Redesigning a Minibinder for a CheX-like Domain, Round by Round

A phenylalanine on a helix marked one end of this site, greasy and aromatic, with a valine beside it. The target was the chemotaxis phosphatase CheX-like domain-containing protein from Actinomycetota, and the binder was a 66-residue minibinder. Every pose and every effect on binding described here came from computation; none was measured at the bench.

Target sequence: MRTGALRPEEGQMQTGELTYGAAPEMVAELVSLAWSTFVGSEIGRVDDEVATTDVMCSSISIHGPWSATLLLYCQQQVATASTASVLGMDPAEVEQGDVRDIMGELANIIGGNLKGAVSDDNAAWKLSLPVVSDGMQTVPGSKLTTQLAFIGPWGLIGCQIREHE
Starting binder sequence: SDPERVRLAAELLRALRERYGPDVLLDASSAEDFAGVVVESSREPDGRPPIPPELVRRAEAFLASQ

The two are predicted to dock like this:
């Protein structure tokens, strides 16, 4: 999965024309794969708006010739149930620290796979550590380029890609 | 096991974020890479918040088992 968002151009003769980016369909596949593989549940893409009240949000940034922040967010009950499923625990026994840890790891998994999918050997690519918050995060100086929503067994999940300017 | 590996990776990430802050960028993206960074960081006094010794021991055990 290497293309879809931008033209695949080689910059051999015109190095300034290398173009990078992420197709929304590829981002959606990575989110769905993270849930199926690590949470153990299927999620489906929908057109619904994902509520931003009472949410947990985790984010991770890719830095290179293309730089962007991926934000993953959902209401507390979805985050807790997903965490319980990852850890094989009763949801009632899940602590908030567990939820924050697992939301961070999910962002790292998706962001790491996204970095792998968009990167090449022509540049240095770096990945930030995840940032987890109670409430939706902002990314100053960024442009929203992808907005996705998914429905799973416990509710809606949102994902955004915000490209750095 | 799978849940145990995911929990370890999550705890390593949290410890690295607490120690290095949100602005640090790494080549690393795997549990093995994070464990390696944690072990090396525990050996270098630099004034940053220390990584909990129990987590360092878990990171060492994890690397030895790979």
């Amino acid at each position: 999965m290497r293309t879809g968002a931008l033209r695949p151009e080689e910059g051999q003769m015109q190095t300034g024309e290398l173009t990078y980016g992420a197709a929304p369909e590829m981002v959606a596949e990575l989110v769905s794969l993270a849930w199926s593989t690590f949470v153990g549940s299927e999620i489906g893409r929908v057109d619904d708006e994902v509520a931003t009240t009472d949410v947990m949000c985790s984010s991770i940034s890719i830095h290179g010739p293309w730089s962007a922040t991926l934000l993953l967010y959902c209401q507390q009950q979805v985050a807790t149930a997903s965490t319980a499923s990852v850890l094989g625990m009763d949801p009632a026994e899940v602590e908030q620290g567990d939820v924050r840890d697992i939301m961070g790891e999910l962002a790292n998994i998706i962001g790491g796979n996204l970095k792998g999918a968009v990167s090449d050997d022509n540049a240095a690519w770096k990945l930030s550590l995840p940032v987890v918050s109670d409430g939706m995060q902002t990314v100053p100086g960024s442009k929203l380029t992808t907005q996705l929503a998914f429905i799973g067994p416990w509710g809606l999940i949102g994902c955004q890609i915000r490209e750095h300017e | 096991s799978d849940p145990e590996r995911v929990r370890l990776a999550a705890e390593l990430l949290r410890a690295l974020r607490e120690r290095y802050g949100p602005d640090v960028l790494l080549d690393a993206s795997s549990a093995e890479d994070f464990a390696g960074v944690v072990v090396e960081s525990s050996r270098e006094p630099d004034g940053r918040p220390p990584i909990p010794p129990e987590l360092v021991r878990r990171a060492e055990a994890f690397l030895a088992s790979q």

That phenylalanine was the target's Phe38, and its neighbour was Val86. Binder residue Val6, on helix 1, packed against both. Further along helix 1, Arg7 met the target's Leu87 and Asp98, Ala10 and Arg14 met Asp101, and Leu13 sat against Glu105, Asn108 and Pro130. A binder loop, Val24 to Ser29, then ran beside the target's own loop from Lys126 to Leu129. Each round below tested one or two mutations on the current lead, meaning the best design so far.

1. Round 1 tested L25F/L26K in the binder loop. Leu25 had packed on the target's His63, Lys126 and Ser128, while Leu26 had paired backbone to backbone with Leu127. Per the model, binding after L25F/L26K moved sharply downward relative to the current lead, so the starting design stayed in place. Neither new side chain could be placed reliably. Lysine brought a positive charge close to the target's Lys126, which may have hurt, but the two changes cannot be separated.

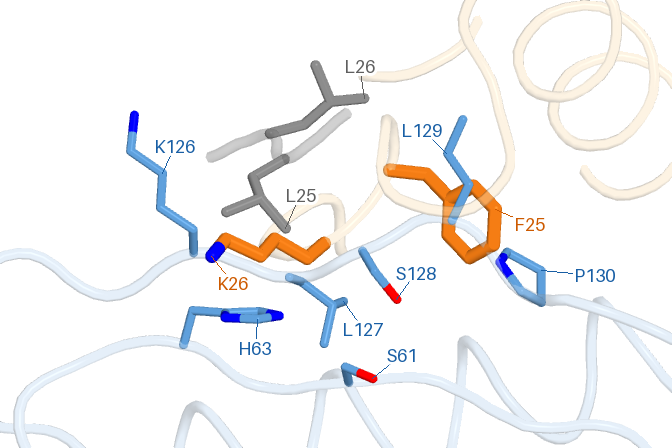
The L25F/L26K mutations laid onto the earlier pose, with the old side chains gray, the new ones orange and target residues including His63, Lys126 and Leu129 blue. Throughout, dashed lines are the polar contacts of just the one model drawn; the text counts only contacts that most of the models share.

2. Round 2 tested R7F on helix 1. Arg7 had packed on the target's Leu87 and formed a salt bridge with Asp98. Should the binder have carried R7F, its predicted affinity for the target would have fallen, and the lead was kept. The model gave no trustworthy position for Phe7. Phenylalanine has no charge, which probably suited a spot near an acidic residue poorly.

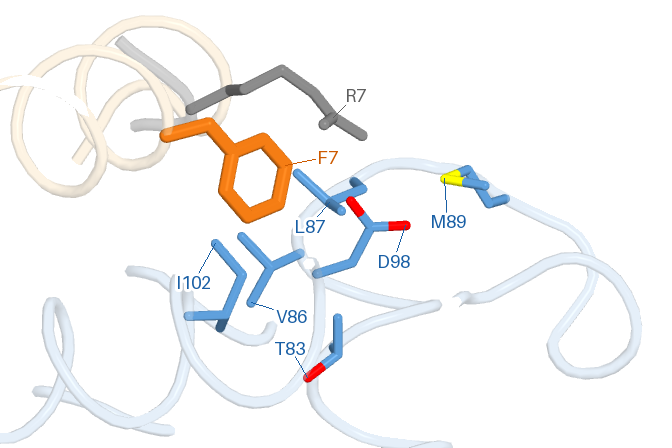
The R7F mutation laid onto the earlier pose, near the target's Leu87 and Asp98.

3. Round 3 tested P3L near the start of helix 1, where Pro3 had only grazed the target's Val86. The model considered P3L a mutation that worsened binding, and the lead did not change. Where Leu3 would sit remained unclear. Both residues are nonpolar, so the contacts did not explain the loss; giving up proline's rigidity may have played a part.

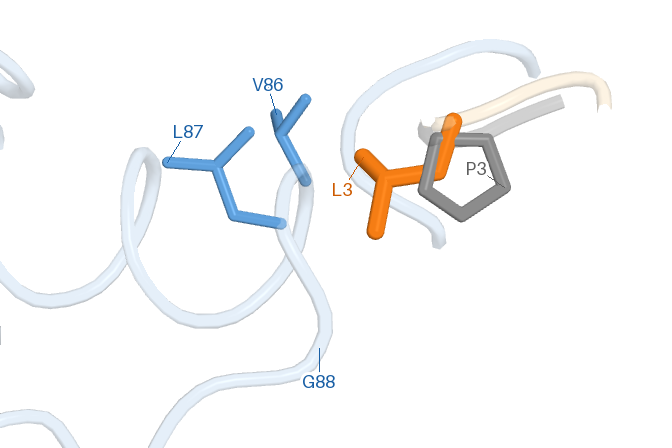
The P3L mutation laid onto the earlier pose, near the target's Val86 and Leu87.

4. Round 4 tested A9G/L25Q. Ala9, on helix 1, had made slight contact with the target's Glu105; Leu25, in the loop, had packed on His63, Lys126 and Ser128. With A9G/L25Q, the modelled hold of the binder on the target loosened, and the lead stood. Neither replacement settled into a dependable position. Glutamine is polar where leucine had offered a greasy surface, a possible cause, though glycine's greater flexibility in a helix could have contributed too.

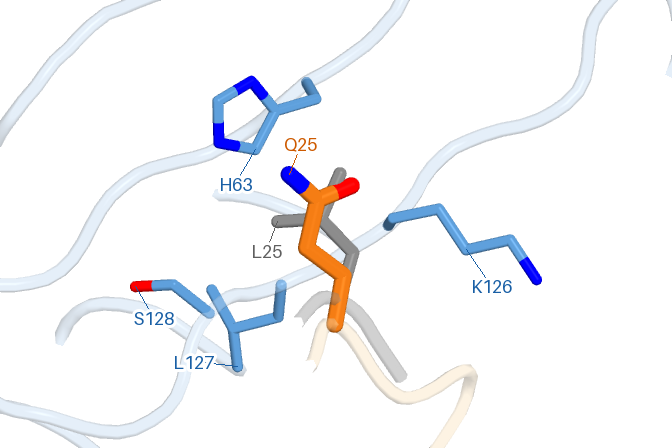
The L25Q mutation beside the target's His63, Lys126, Leu127 and Ser128.

5. Round 5 tested A9G/A10R, neighbours on helix 1. Ala9 had lightly touched the target's Glu105, and Ala10 had packed on Asp101. Swapped into the current lead, the A9G/A10R change badly impaired predicted binding, and it was dropped. Neither side chain had a pose worth reading. Arginine's charge should have suited Asp101, so its bulk in place of a small alanine was the likelier problem, with glycine's share unknown.

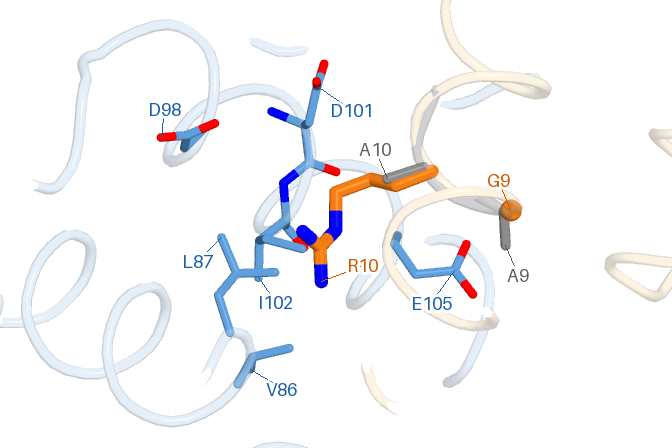
The A9G/A10R mutations laid onto the earlier pose, near the target's Asp101 and Glu105.

6. Round 6 returned to helix 1 with R7K. Arg7 still packed on the target's Leu87 and bridged to Asp98. Per the model, binding after R7K moved upward relative to the current lead, and the mutation was carried forward. Lys7 kept the packing on Leu87, but the salt bridge with Asp98 no longer appeared. Lysine preserved the positive charge; beyond that, the contacts did not explain the gain.

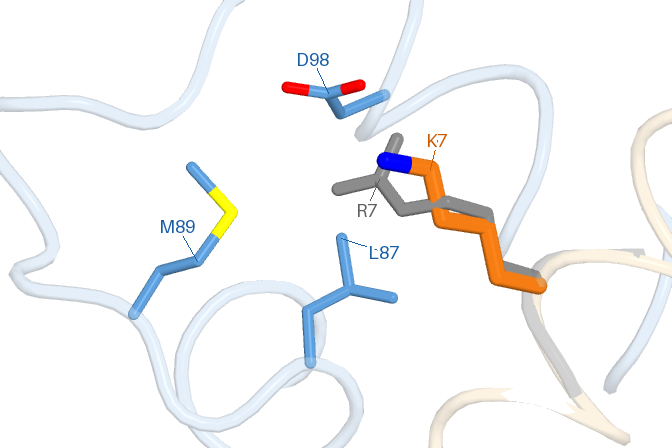
The R7K mutation beside the target's Leu87, Met89 and Asp98.

7. Round 7 tested L25E alone, on the lead that now held Lys7. Leu25 had packed on the target's His63, Lys126 and Ser128. Should the binder have carried L25E, its predicted affinity for the target would have fallen, so Leu25 remained. Glu25 kept those contacts, added Leu127 and hydrogen-bonded to His63, while Pro3 now packed on Leu87. More contacts did not mean better binding here; the cost of burying a charged side chain may have outweighed them.

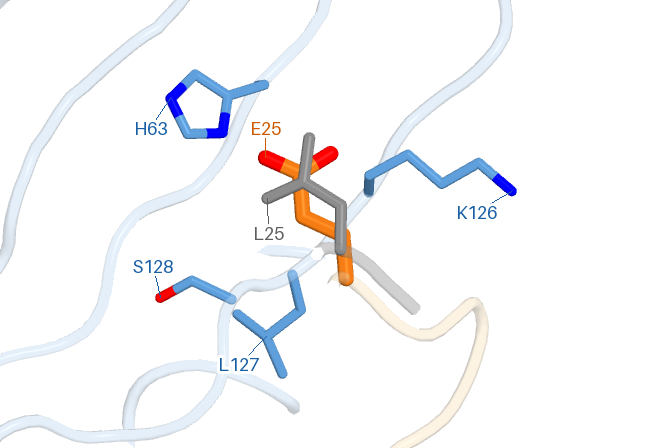
The L25E mutation beside the target's His63, Lys126, Leu127 and Ser128.

8. Round 8 tested L16Y/V24S. Leu16, on helix 1, had brushed the target's Leu129, and Val24, in the loop, had packed on that same residue. The model considered L16Y/V24S a change that greatly worsened binding, and the lead was retained. Neither new residue was placed with confidence. Serine is small and polar where valine had met a greasy leucine, a plausible weakness, but tyrosine's part could not be separated.

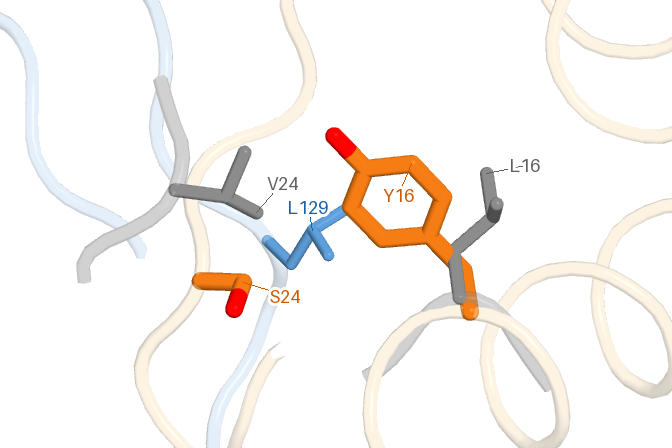
The L16Y/V24S mutations laid onto the earlier pose, near the target's Leu129.

9. Round 9 tested L13R/L25E. Leu13, on helix 1, had packed on the target's Glu105, Asn108 and Pro130; Leu25 had packed on His63, Lys126 and Ser128. With L13R/L25E, the modelled hold of the binder on the target was essentially unchanged, and the lead was not replaced. Arg13 formed a salt bridge with Glu105 and packed on Leu129 and Pro130, while Glu25 hydrogen-bonded to His63. Elsewhere, Val6 let go of Val86 and Arg14 stopped packing on Asp101. Since L25E alone had been predicted to hurt, the new charge pair may have offset some of that cost.

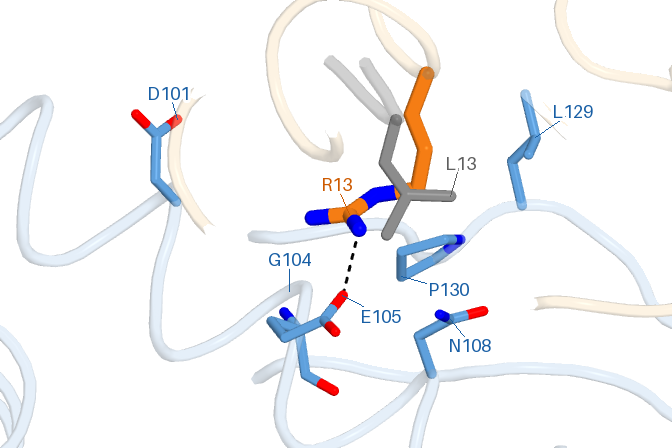
The L13R mutation beside the target's Glu105, Asn108, Leu129 and Pro130.

10. Round 10 tested L13R/L26I. Leu13 had packed on the target's Glu105, Asn108 and Pro130, and Leu26 had paired through its backbone with Leu127. Swapped into the current lead, the L13R/L26I change impaired predicted binding and was not kept. Arg13 again bridged to Glu105, and Ile26 packed on Leu129, but the backbone pairing with Leu127 was no longer seen. That loss may have mattered, as may Arg14's lost packing on Asp101.

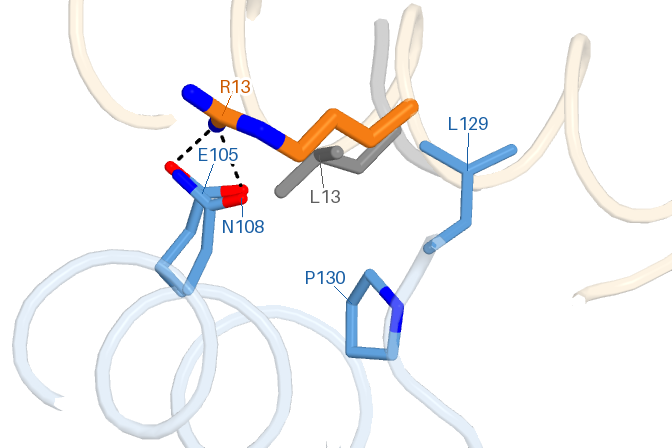
The L13R mutation beside the target's Glu105, Asn108, Leu129 and Pro130.

11. Round 11 tested D2R at the start of helix 1, where Asp2 had no lasting contact with the target. Per the model, binding after D2R moved far downward relative to the current lead, which stayed as it was. Arg2 had no reliable position. The contacts did not explain so large an effect, although the mutation did reverse the charge at that end of the helix.

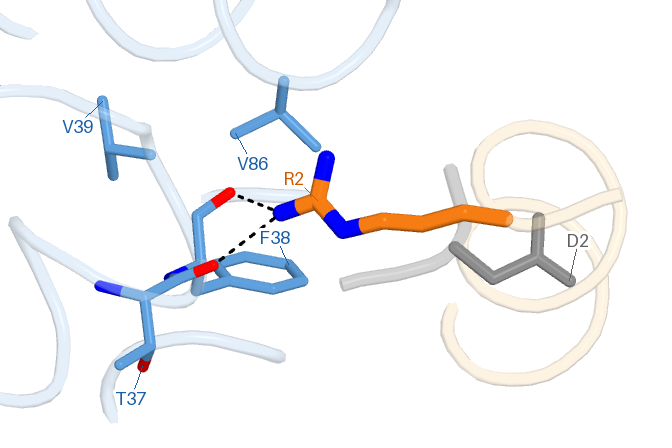
The D2R mutation near the target's Thr37, Phe38, Val39 and Val86.

12. Round 12 tested V24F alone. Val24, in the loop, had packed on the target's Leu129. Should the binder have carried V24F, its predicted affinity for the target would have fallen steeply, and Val24 was kept. The model could not position Phe24 dependably. Phenylalanine is greasy too, so its larger size was the likely difficulty.

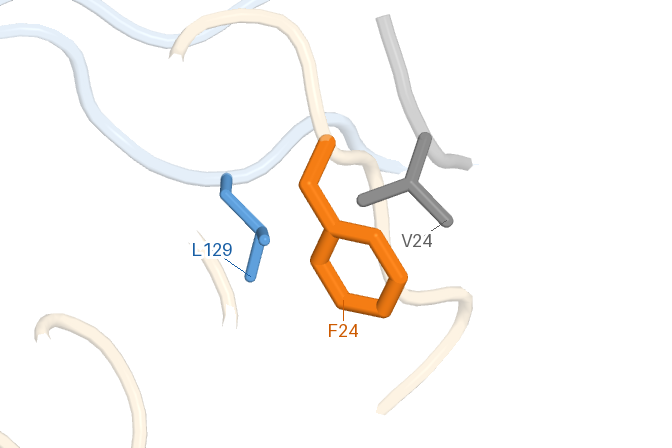
The V24F mutation laid onto the earlier pose, near the target's Leu129.

13. Round 13 tested A9S/E11A on helix 1. Ala9 had lightly touched the target's Glu105, and Glu11 had come just within reach of Asp101. The model considered A9S/E11A a change that worsened binding by a wide margin, so both original residues stayed. Neither replacement had a clear pose. Removing an acid near Asp101 might have been expected to help, so the contacts left this result unexplained.

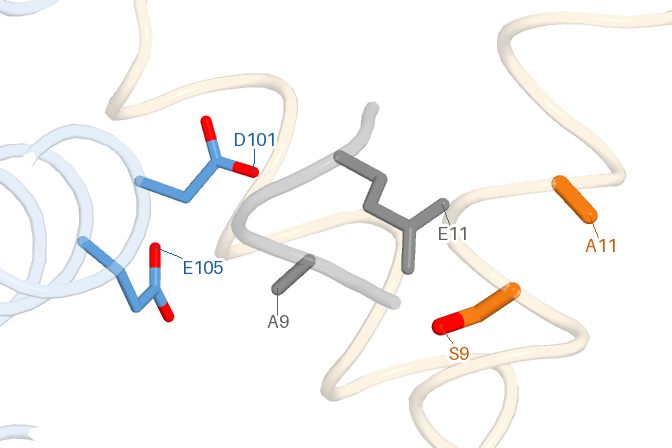
The A9S/E11A mutations laid onto the earlier pose, near the target's Asp101 and Glu105.

14. Round 14 tested R14E/L26M. Arg14, on helix 1, had packed on the target's Asp101 and bridged to it; Leu26 had paired through its backbone with Leu127. With R14E/L26M, the modelled hold of the binder on the target loosened greatly, and the lead survived. Neither new side chain was confidently placed. Glutamate would have set a negative charge near Asp101, a likely source of repulsion, though methionine's effect was not isolated.

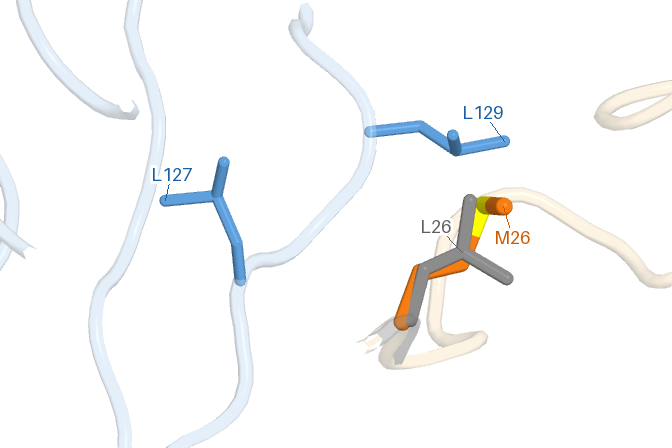
The L26M mutation near the target's Leu127 and Leu129.

15. Round 15 tested V6I/L26F. Val6, on helix 1, had packed on the target's Phe38 and Val86, and Leu26 had paired through its backbone with Leu127. Swapped into the current lead, the V6I/L26F change strongly boosted predicted binding, and both mutations were carried forward. Ile6 kept both of Val6's contacts. Phe26 kept the backbone pairing and also packed on Leu129, as did Phe34 on helix 2, which gave up Asn108. Pro3 gained Leu87, while Arg17 lost its hydrogen bond to the backbone of Pro130. Added greasy surface probably helped, but the two mutations were never tested apart.

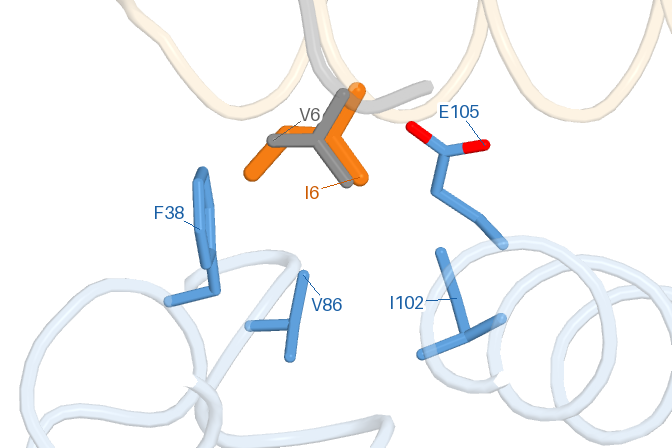
The V6I mutation beside the target's Phe38, Val86, Ile102 and Glu105.

16. Round 16 tested A10K/L16W on helix 1. Ala10 had packed on the target's Asp101, and Leu16 had skimmed Leu129. Per the model, binding after A10K/L16W moved far downward relative to the current lead, which was left intact. Neither side chain could be located reliably. Lysine's charge should have suited Asp101, so added bulk was the likelier trouble, from either mutation or both.

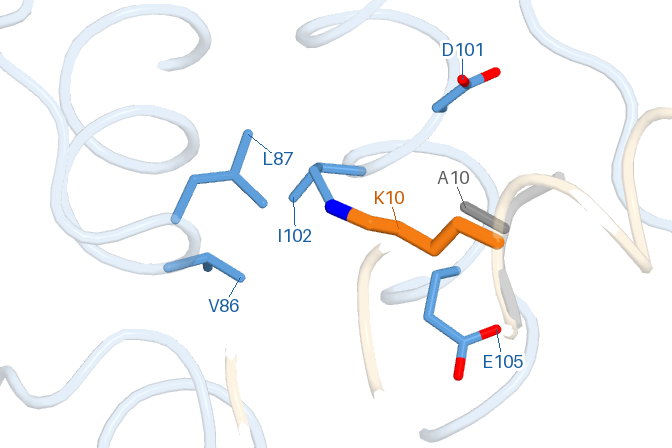
The A10K mutation laid onto the earlier pose, near the target's Asp101 and Glu105.

The overall best design was therefore the starting binder with V6I, R7K and L26F, and its predicted binding was far stronger than the start's.

Final binder sequence: SDPERIKLAAELLRALRERYGPDVLFDASSAEDFAGVVVESSREPDGRPPIPPELVRRAEAFLASQ

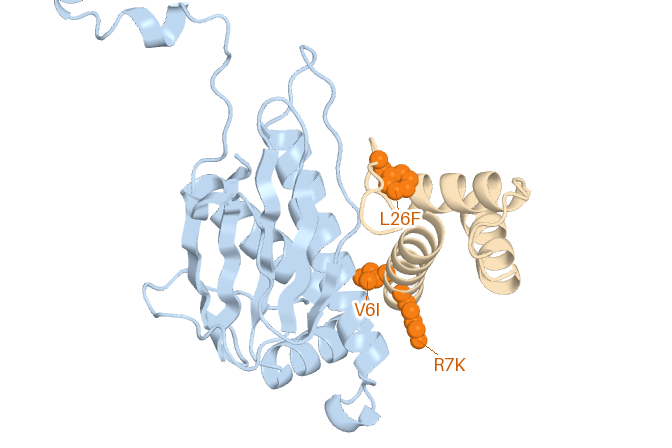
The whole final complex, with the target pale blue, the binder pale orange and the changed side chains as orange spheres.

What this target wants from a binder

The predictions favored a greasy, branched side chain at binder position 6, against the target's Phe38 and Val86, and lysine at position 7, beside Leu87. Position 10 appeared to want something small: both long, charged replacements fared badly, though always alongside another mutation. Arginine at 14 suited the acidic Asp101, and reversing its charge coincided with a large predicted loss.

In the loop, valine fitted at 24, where phenylalanine alone was strongly disfavored. Leucine remained the best choice at 25; glutamate there was predicted to cost binding even while gaining contacts. At 26, phenylalanine was the one replacement that came with a gain, reaching Leu129 while keeping the backbone pairing with Leu127, though it shared that gain with V6I.

Leucine at 13 was kept, although arginine there may be tolerable. The predictions also advised against D2R and P3L, even though neither original residue had a firm contact at the time. The broad advice was to match grease with grease around Phe38, Val86 and Leu129, keep positive charge near Asp101, avoid bulk at 10 and 24, and not take a longer list of contacts as proof of better binding.